Researcher: The target is a type II toxin-antitoxin system RelE family toxin from Enterobacterales.

Target sequence: MKLLFQETKSFEEDLRKLPEKLKEKVINSINEQSLSFAEKQIANSKKIKRLAQSNHCLNSESSLYELKVDLKTRVILSIDDDPLFGQVIFTLYRVVSPKDFQVALKNISEALYQRSKN

Starting nanobody, numbered sequentially along the chain: QVQLQESGGGLVQAGGSLRLSCAASGRGFKFRAMGWFRQAPGKEREFVAAISPGGGSTNYADSVKGRFTISRDNAKNTVYLQMNSLKPEDTAVYYCAASVNEVNDGDYDYWGQGTQVTVSS

Folding the sequences together gives this model.
Amino acid sequence: MKLLFQETKSFEEDLRKLPEKLKEKVINSINEQSLSFAEKQIANSKKIKRLAQSNHCLNSESSLYELKVDLKTRVILSIDDDPLFGQVIFTLYRVVSPKDFQVALKNISEALYQRSKN
Amino acid sequence: QVQLQESGGGLVQAGGSLRLSCAASGRGFKFRAMGWFRQAPGKEREFVAAISPGGGSTNYADSVKGRFTISRDNAKNTVYLQMNSLKPEDTAVYYCAASVNEVNDGDYDYWGQGTQVTVSS
Repeated sequence: MKLLFQETKSFEEDLRKLPEKLKEKVINSINEQSLSFAEKQIANSKKIKRLAQSNHCLNSESSLYELKVDLKTRVILSIDDDPLFGQVIFTLYRVVSPKDFQVALKNISEALYQRSKN
Repeated sequence: QVQLQESGGGLVQAGGSLRLSCAASGRGFKFRAMGWFRQAPGKEREFVAAISPGGGSTNYADSVKGRFTISRDNAKNTVYLQMNSLKPEDTAVYYCAASVNEVNDGDYDYWGQGTQVTVSS
């Protein structure tokens, strides 16, 4: 299984604003979860949770997830599992606080809905 | 996903120092562990050093511990190997590598072309 990563511009901007120690923590958490997924195919744990998709605009193999890095830091990402091609793509959208999470999630969901109509 | 290119090799006297660089292009560099390996003529490729994706954890082969330092700059997509107190036994082609996409123990799936380090006695 091949693990691929796609950083969005918004993710890069969010990451750049973090203190270096937290930046390291976010990066290591993403790597850790990607390896855990590839090894065990578990996408629900204490640190990562699948998010409900209210408008169902993504295909059935694509889902949004919340990764809990710590009490104040969340990553929004998608996991696109394609076992026929032996690859998993982690798309990294945002690094936000819990208070900003719902707005960030809404913006991502709306952007993905517009892409799916094409 | 990543493409790797080493630089900084050359000829140096025993006891001297060199700094190797590995420039990464493409995507996903910061989420991969990175390593340095070396291969002397007629020998198998051997592990030298590794660094975690965030840069907080390092590991070294016993033969280089205390003399070599691995580091990374995720803003510049670059990995470094500072080599001090060089010995003729350090003569080899040095390779930069990124961890595998697959769930295999200790495997690296992206490799650079290598840079020659020659330590004269």

Modeller: Every structure and binding outcome discussed here is a computational prediction, not a measurement.

Researcher: What happens when the binder takes K30S, G54N and E102V?

Modeller: Predicted affinity falls sharply. In CDR1, K30 forms salt bridges with target E7 and E12 and lies against L15 and I27. In CDR2, the G54 backbone hydrogen-bonds to target N28, while E102 in CDR3 has no stable partner. Serine lacks lysine's charge and reach, a plausible cost, but the variant has no reliable pose and the edits cannot be separated. The starting sequence remains the working design.

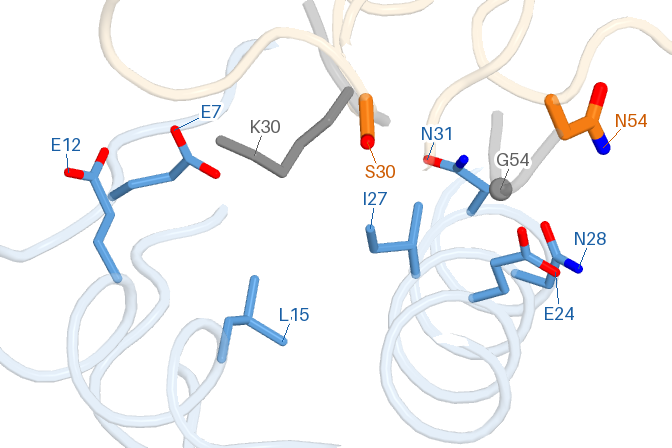
K30S and G54N near target E7, E12, I27 and N28, with old side chains gray, new ones orange and target residues blue. These views use one predicted model apiece and draw its polar contacts as dashes; only those that persist from model to model count as bonds in the text.

Researcher: How about F31V, G54N and V103Y?

Modeller: The modelled interface deteriorates badly, leaving no dependable pose. F31 in CDR1 nestles among target F5, E7, F11, I27, I30 and L92, and its backbone hydrogen-bonds to N31. Valine probably underfills this largely hydrophobic pocket, though the other edits may contribute. V103 in CDR3 has no steady contact to lose.

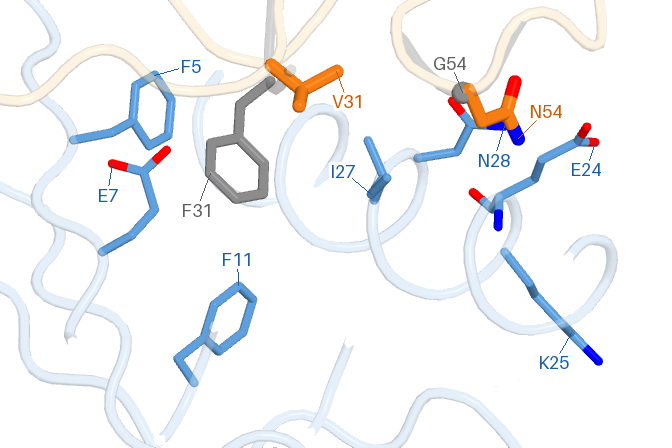
F31V and G54N, overlaid on the earlier pose, near target F5, F11, I27 and N28.

Researcher: And F31L with G54V and E102L?

Modeller: These are expected to reduce affinity greatly, and the binder's placement becomes uncertain. Leucine removes the ring from the pocket, while valine may restrict the backbone that meets target N28. Either could matter.

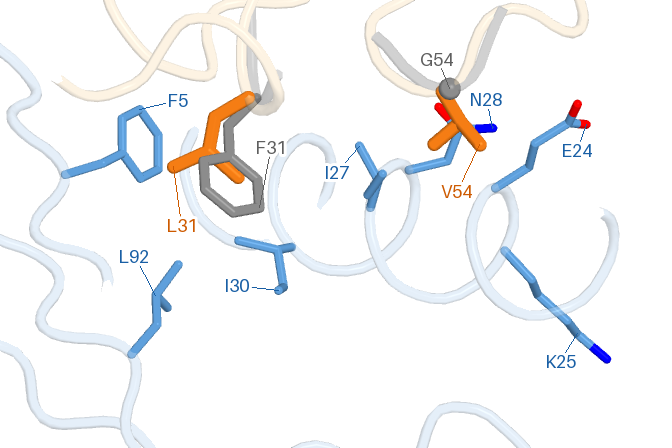
F31L and G54V, overlaid on the earlier pose, near target F5, I27, N28 and L92.

Researcher: What do G28S, K30S and S52N do?

Modeller: They are predicted to be very harmful. The backbone of G28 in CDR1 hydrogen-bonds to target E7, and S52 in CDR2 only grazes N28. Losing glycine's flexibility and lysine's charge could loosen the hold on E7, but no clear pose emerges to confirm that.

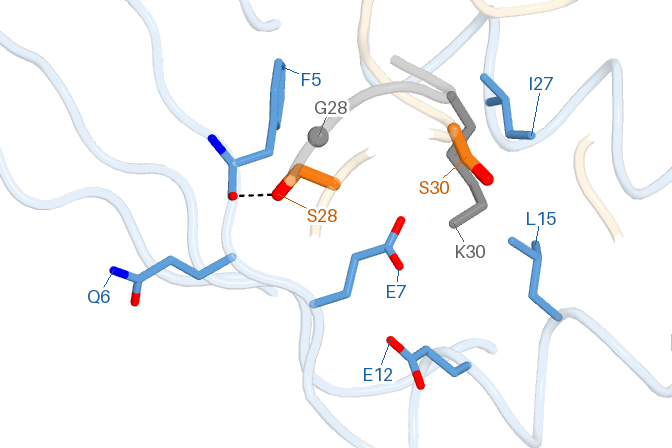
K30S and G28S near target F5, E7, E12 and I27.

Researcher: Suppose F31L comes with S52G and V103T.

Modeller: There is a large fall in predicted affinity, with no settled pose. Binder S52 and V103 offer little direct contact, so suspicion rests on the lost ring, although this variant does not isolate it.

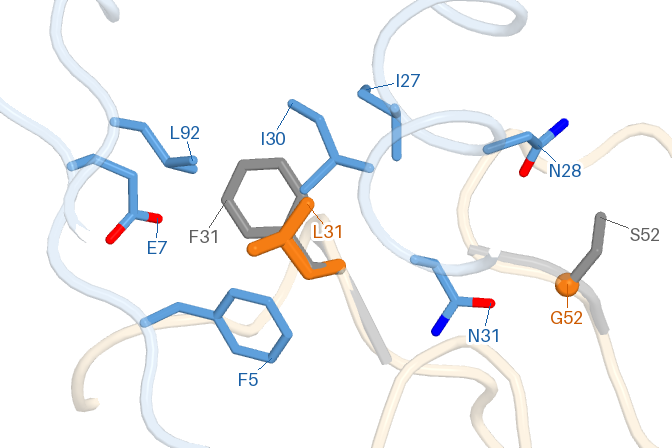
F31L and S52G, overlaid on the earlier pose, near target F5, I27, N28 and L92.

Researcher: What about F31L alone?

Modeller: By itself it is predicted to be severely harmful, and the binder has no convincing placement. Hydrophobicity is apparently not enough. The pocket lined by target F5 and F11 seems to need phenylalanine's size and flat aromatic face.

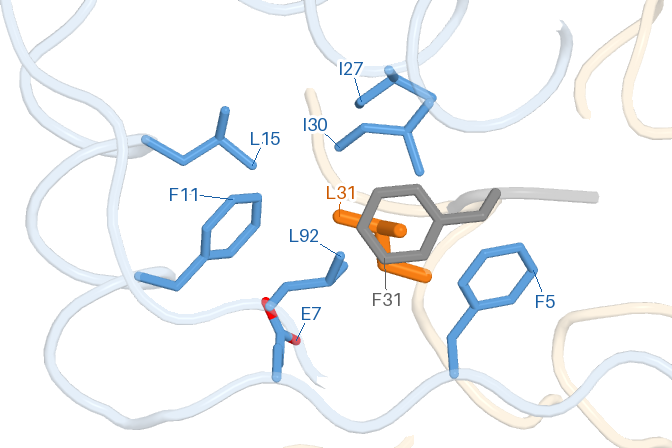
F31L near target F5, F11, I27, I30 and L92.

Researcher: And F31E?

Modeller: Predicted affinity drops steeply, without a trustworthy pose. Like leucine, glutamate lacks the ring. It would also put a negative charge among nonpolar side chains and beside target E7, which is likely an added cost.

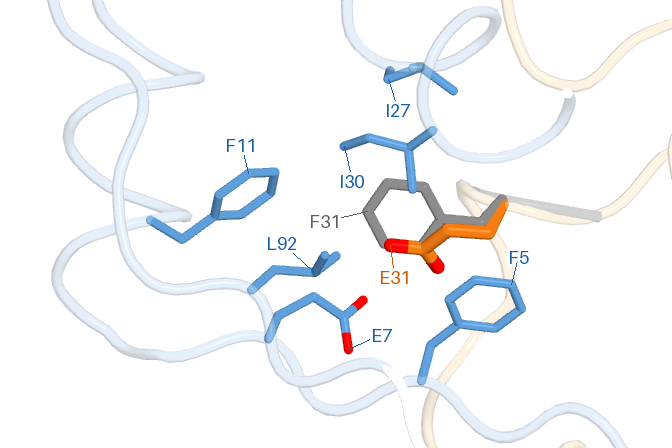
F31E, overlaid on the earlier pose, near target F5, E7, F11 and L92.

Researcher: How does N101L in CDR3 fare?

Modeller: The modelled interface deteriorates, though less drastically. Binder N101 rests against target L3, which might seem to suit leucine, yet the variant has no secure pose. The contacts do not explain this result.

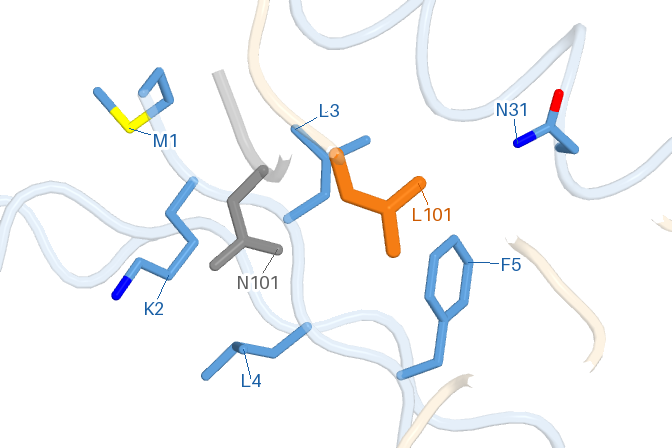
N101L near target K2, L3, L4 and F5.

Researcher: What comes of F31L, E102M and V103G?

Modeller: A large reduction in affinity is expected, and the pose is unresolved. Neither CDR3 position has a steady partner beforehand, and their replacements do not make up for F31L, which is damaging even alone.

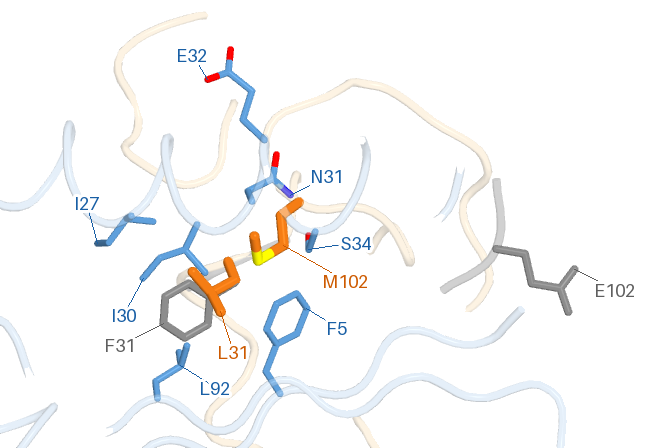
F31L and E102M, overlaid on the earlier pose, near target F5, I30, N31 and S34.

Researcher: What does R32T do in CDR1?

Modeller: It is predicted to be highly harmful. Binder R32 hydrogen-bonds to the backbone of L3, on a target strand. Threonine can form hydrogen bonds too, but is probably too short to reach. No reliable pose remains, and the working design is still the starting sequence.

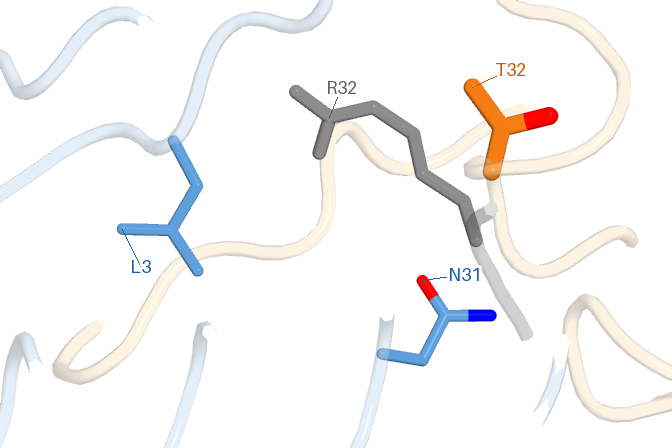
R32T near target L3 and N31.

Researcher: And R32Y with V103T and N104D?

Modeller: Predicted affinity rises sharply, and this becomes the working design. Y32 keeps the hydrogen bond to the target's L3 backbone and adds packing against F5. Tyrosine seems to combine the necessary reach with a ring suited to an aromatic neighbour.

Elsewhere, binder V100 gains packing against target F5, as does K30 against E7. Binder Q1, in the framework, loses its contacts with L4 and F5, and G28 loses its bond to E7. Positions 103 and 104 in CDR3 have no stable contact before or after. That makes Y32 the likeliest contributor, but it is not isolated, and all three edits carry forward.

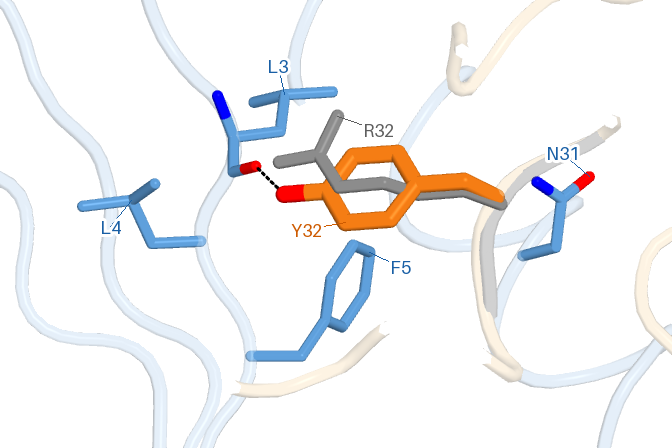
R32Y near target L3, L4, F5 and N31.

Researcher: From there, what about G28S, K30S and P53G?

Modeller: The modelled interface deteriorates greatly and has no well-defined pose. Binder G28 now only brushes target F5, but K30 still pairs with E7 and lies along L15 and I27. P53 in CDR2 rests on target N31. Shortening the lysine and relaxing the proline's rigid backbone could both cost something.

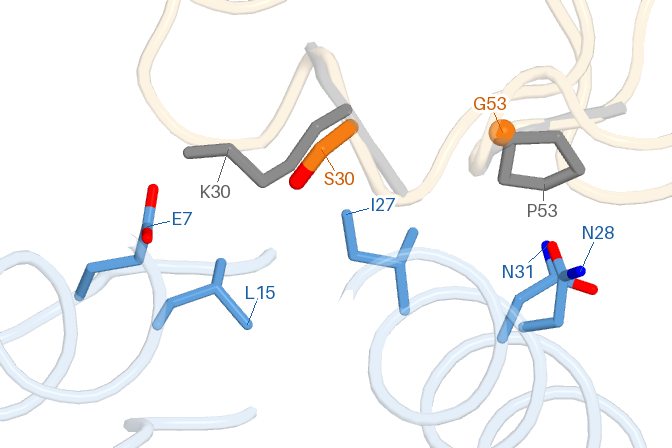
K30S and P53G, overlaid on the earlier pose, near target E7, L15, I27 and N31.

Researcher: How do S52F, G56F and V100L turn out?

Modeller: They are expected to reduce affinity substantially. In CDR2, S52 and G56 skim target N28 and E24 respectively. V100 in CDR3 sits against L3, F5 and L35, with its backbone bonded to N31. Every replacement is bulkier, so crowding is plausible, but without a clear pose it cannot be located.

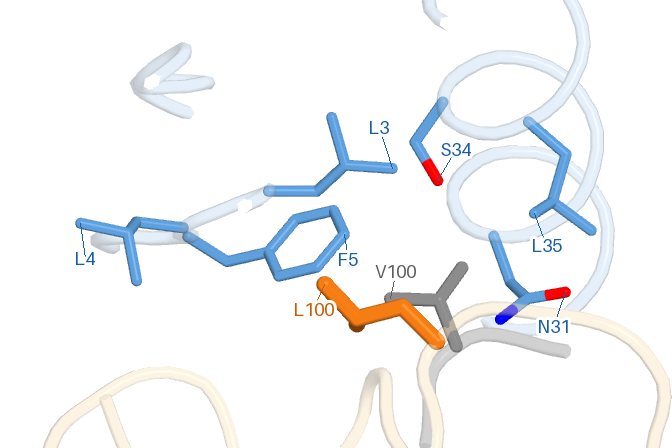
V100L, overlaid on the earlier pose, near target L3, F5, N31 and L35.

Researcher: And G28S, F31L and P53G?

Modeller: Predicted affinity falls a long way, and the placement is again uncertain. The variant gives up both the pocket-filling ring and the proline against target N31. Given F31L's effect alone, it says little about the other edits.

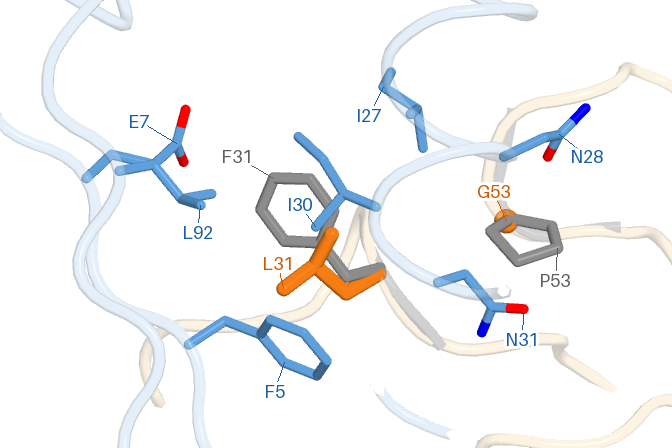
F31L and P53G, overlaid on the earlier pose, near target F5, I27, N31 and L92.

Researcher: What if it is G28N, F31L and P53R?

Modeller: That combination is predicted to be very harmful, with no firm pose. Arginine puts a long, charged chain where compact proline meets target N31, but the missing ring could account for the loss. None of these edits is kept.

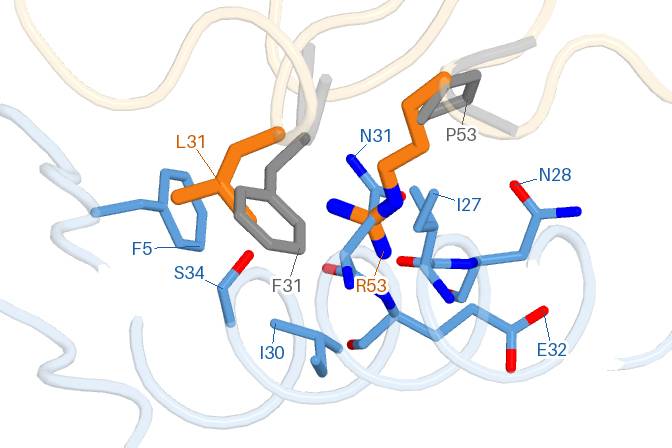
F31L and P53R, overlaid on the earlier pose, near target F5, I27, N31 and E32.

Researcher: What does S52D do?

Modeller: It is expected to enhance affinity, and it joins the working design. Where serine only grazes target N28, D52 forms a hydrogen bond. Aspartate reaches a little farther, and its carboxylate is a good acceptor for an asparagine amide. As the sole edit, it earns the credit.

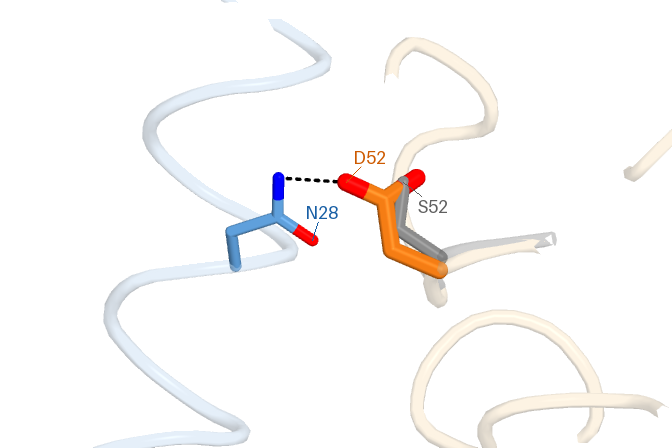
S52D beside target N28.

Researcher: Which design is best overall, and what does this target want?

Modeller: The best carries R32Y, S52D, V103T and N104D. Its predicted affinity is far above the start's, though its modelled interface is only moderately certain.

Final sequence: QVQLQESGGGLVQAGGSLRLSCAASGRGFKFYAMGWFRQAPGKEREFVAAIDPGGGSTNYADSVKGRFTISRDNAKNTVYLQMNSLKPEDTAVYYCAASVNETDDGDYDYWGQGTQVTVSS

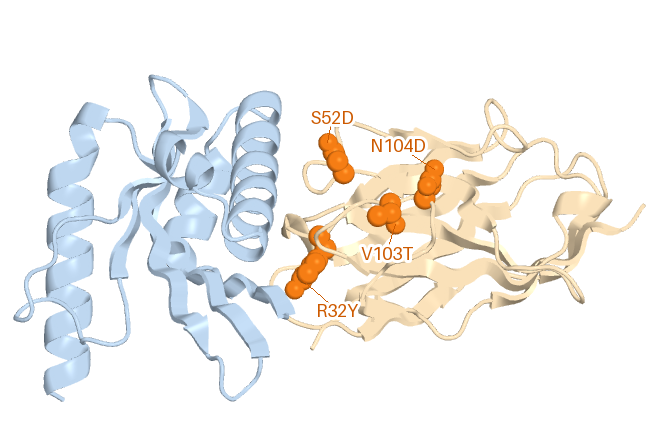
The whole final complex, with the target pale blue, the binder pale orange and side chains that differ from the start as orange spheres.

Modeller: The predictions favor a binder anchored through CDR1. They call for phenylalanine at 31, filling the pocket around target F5, F11, I27, I30 and L92, and a long hydrogen-bond donor at 32 to reach the L3 backbone, apparently best as a tyrosine that also meets F5. At 52 they favor aspartate, accepting a bond from target N28.

They also support keeping binder K30 against target E7, compact P53 and G54 beside N31 and N28, and V100 against L3, F5 and L35, although these positions change only in combinations. They argue against leucine or glutamate at 31, threonine at 32, leucine at 101 and, more tentatively, extra bulk at 52, 56 and 100.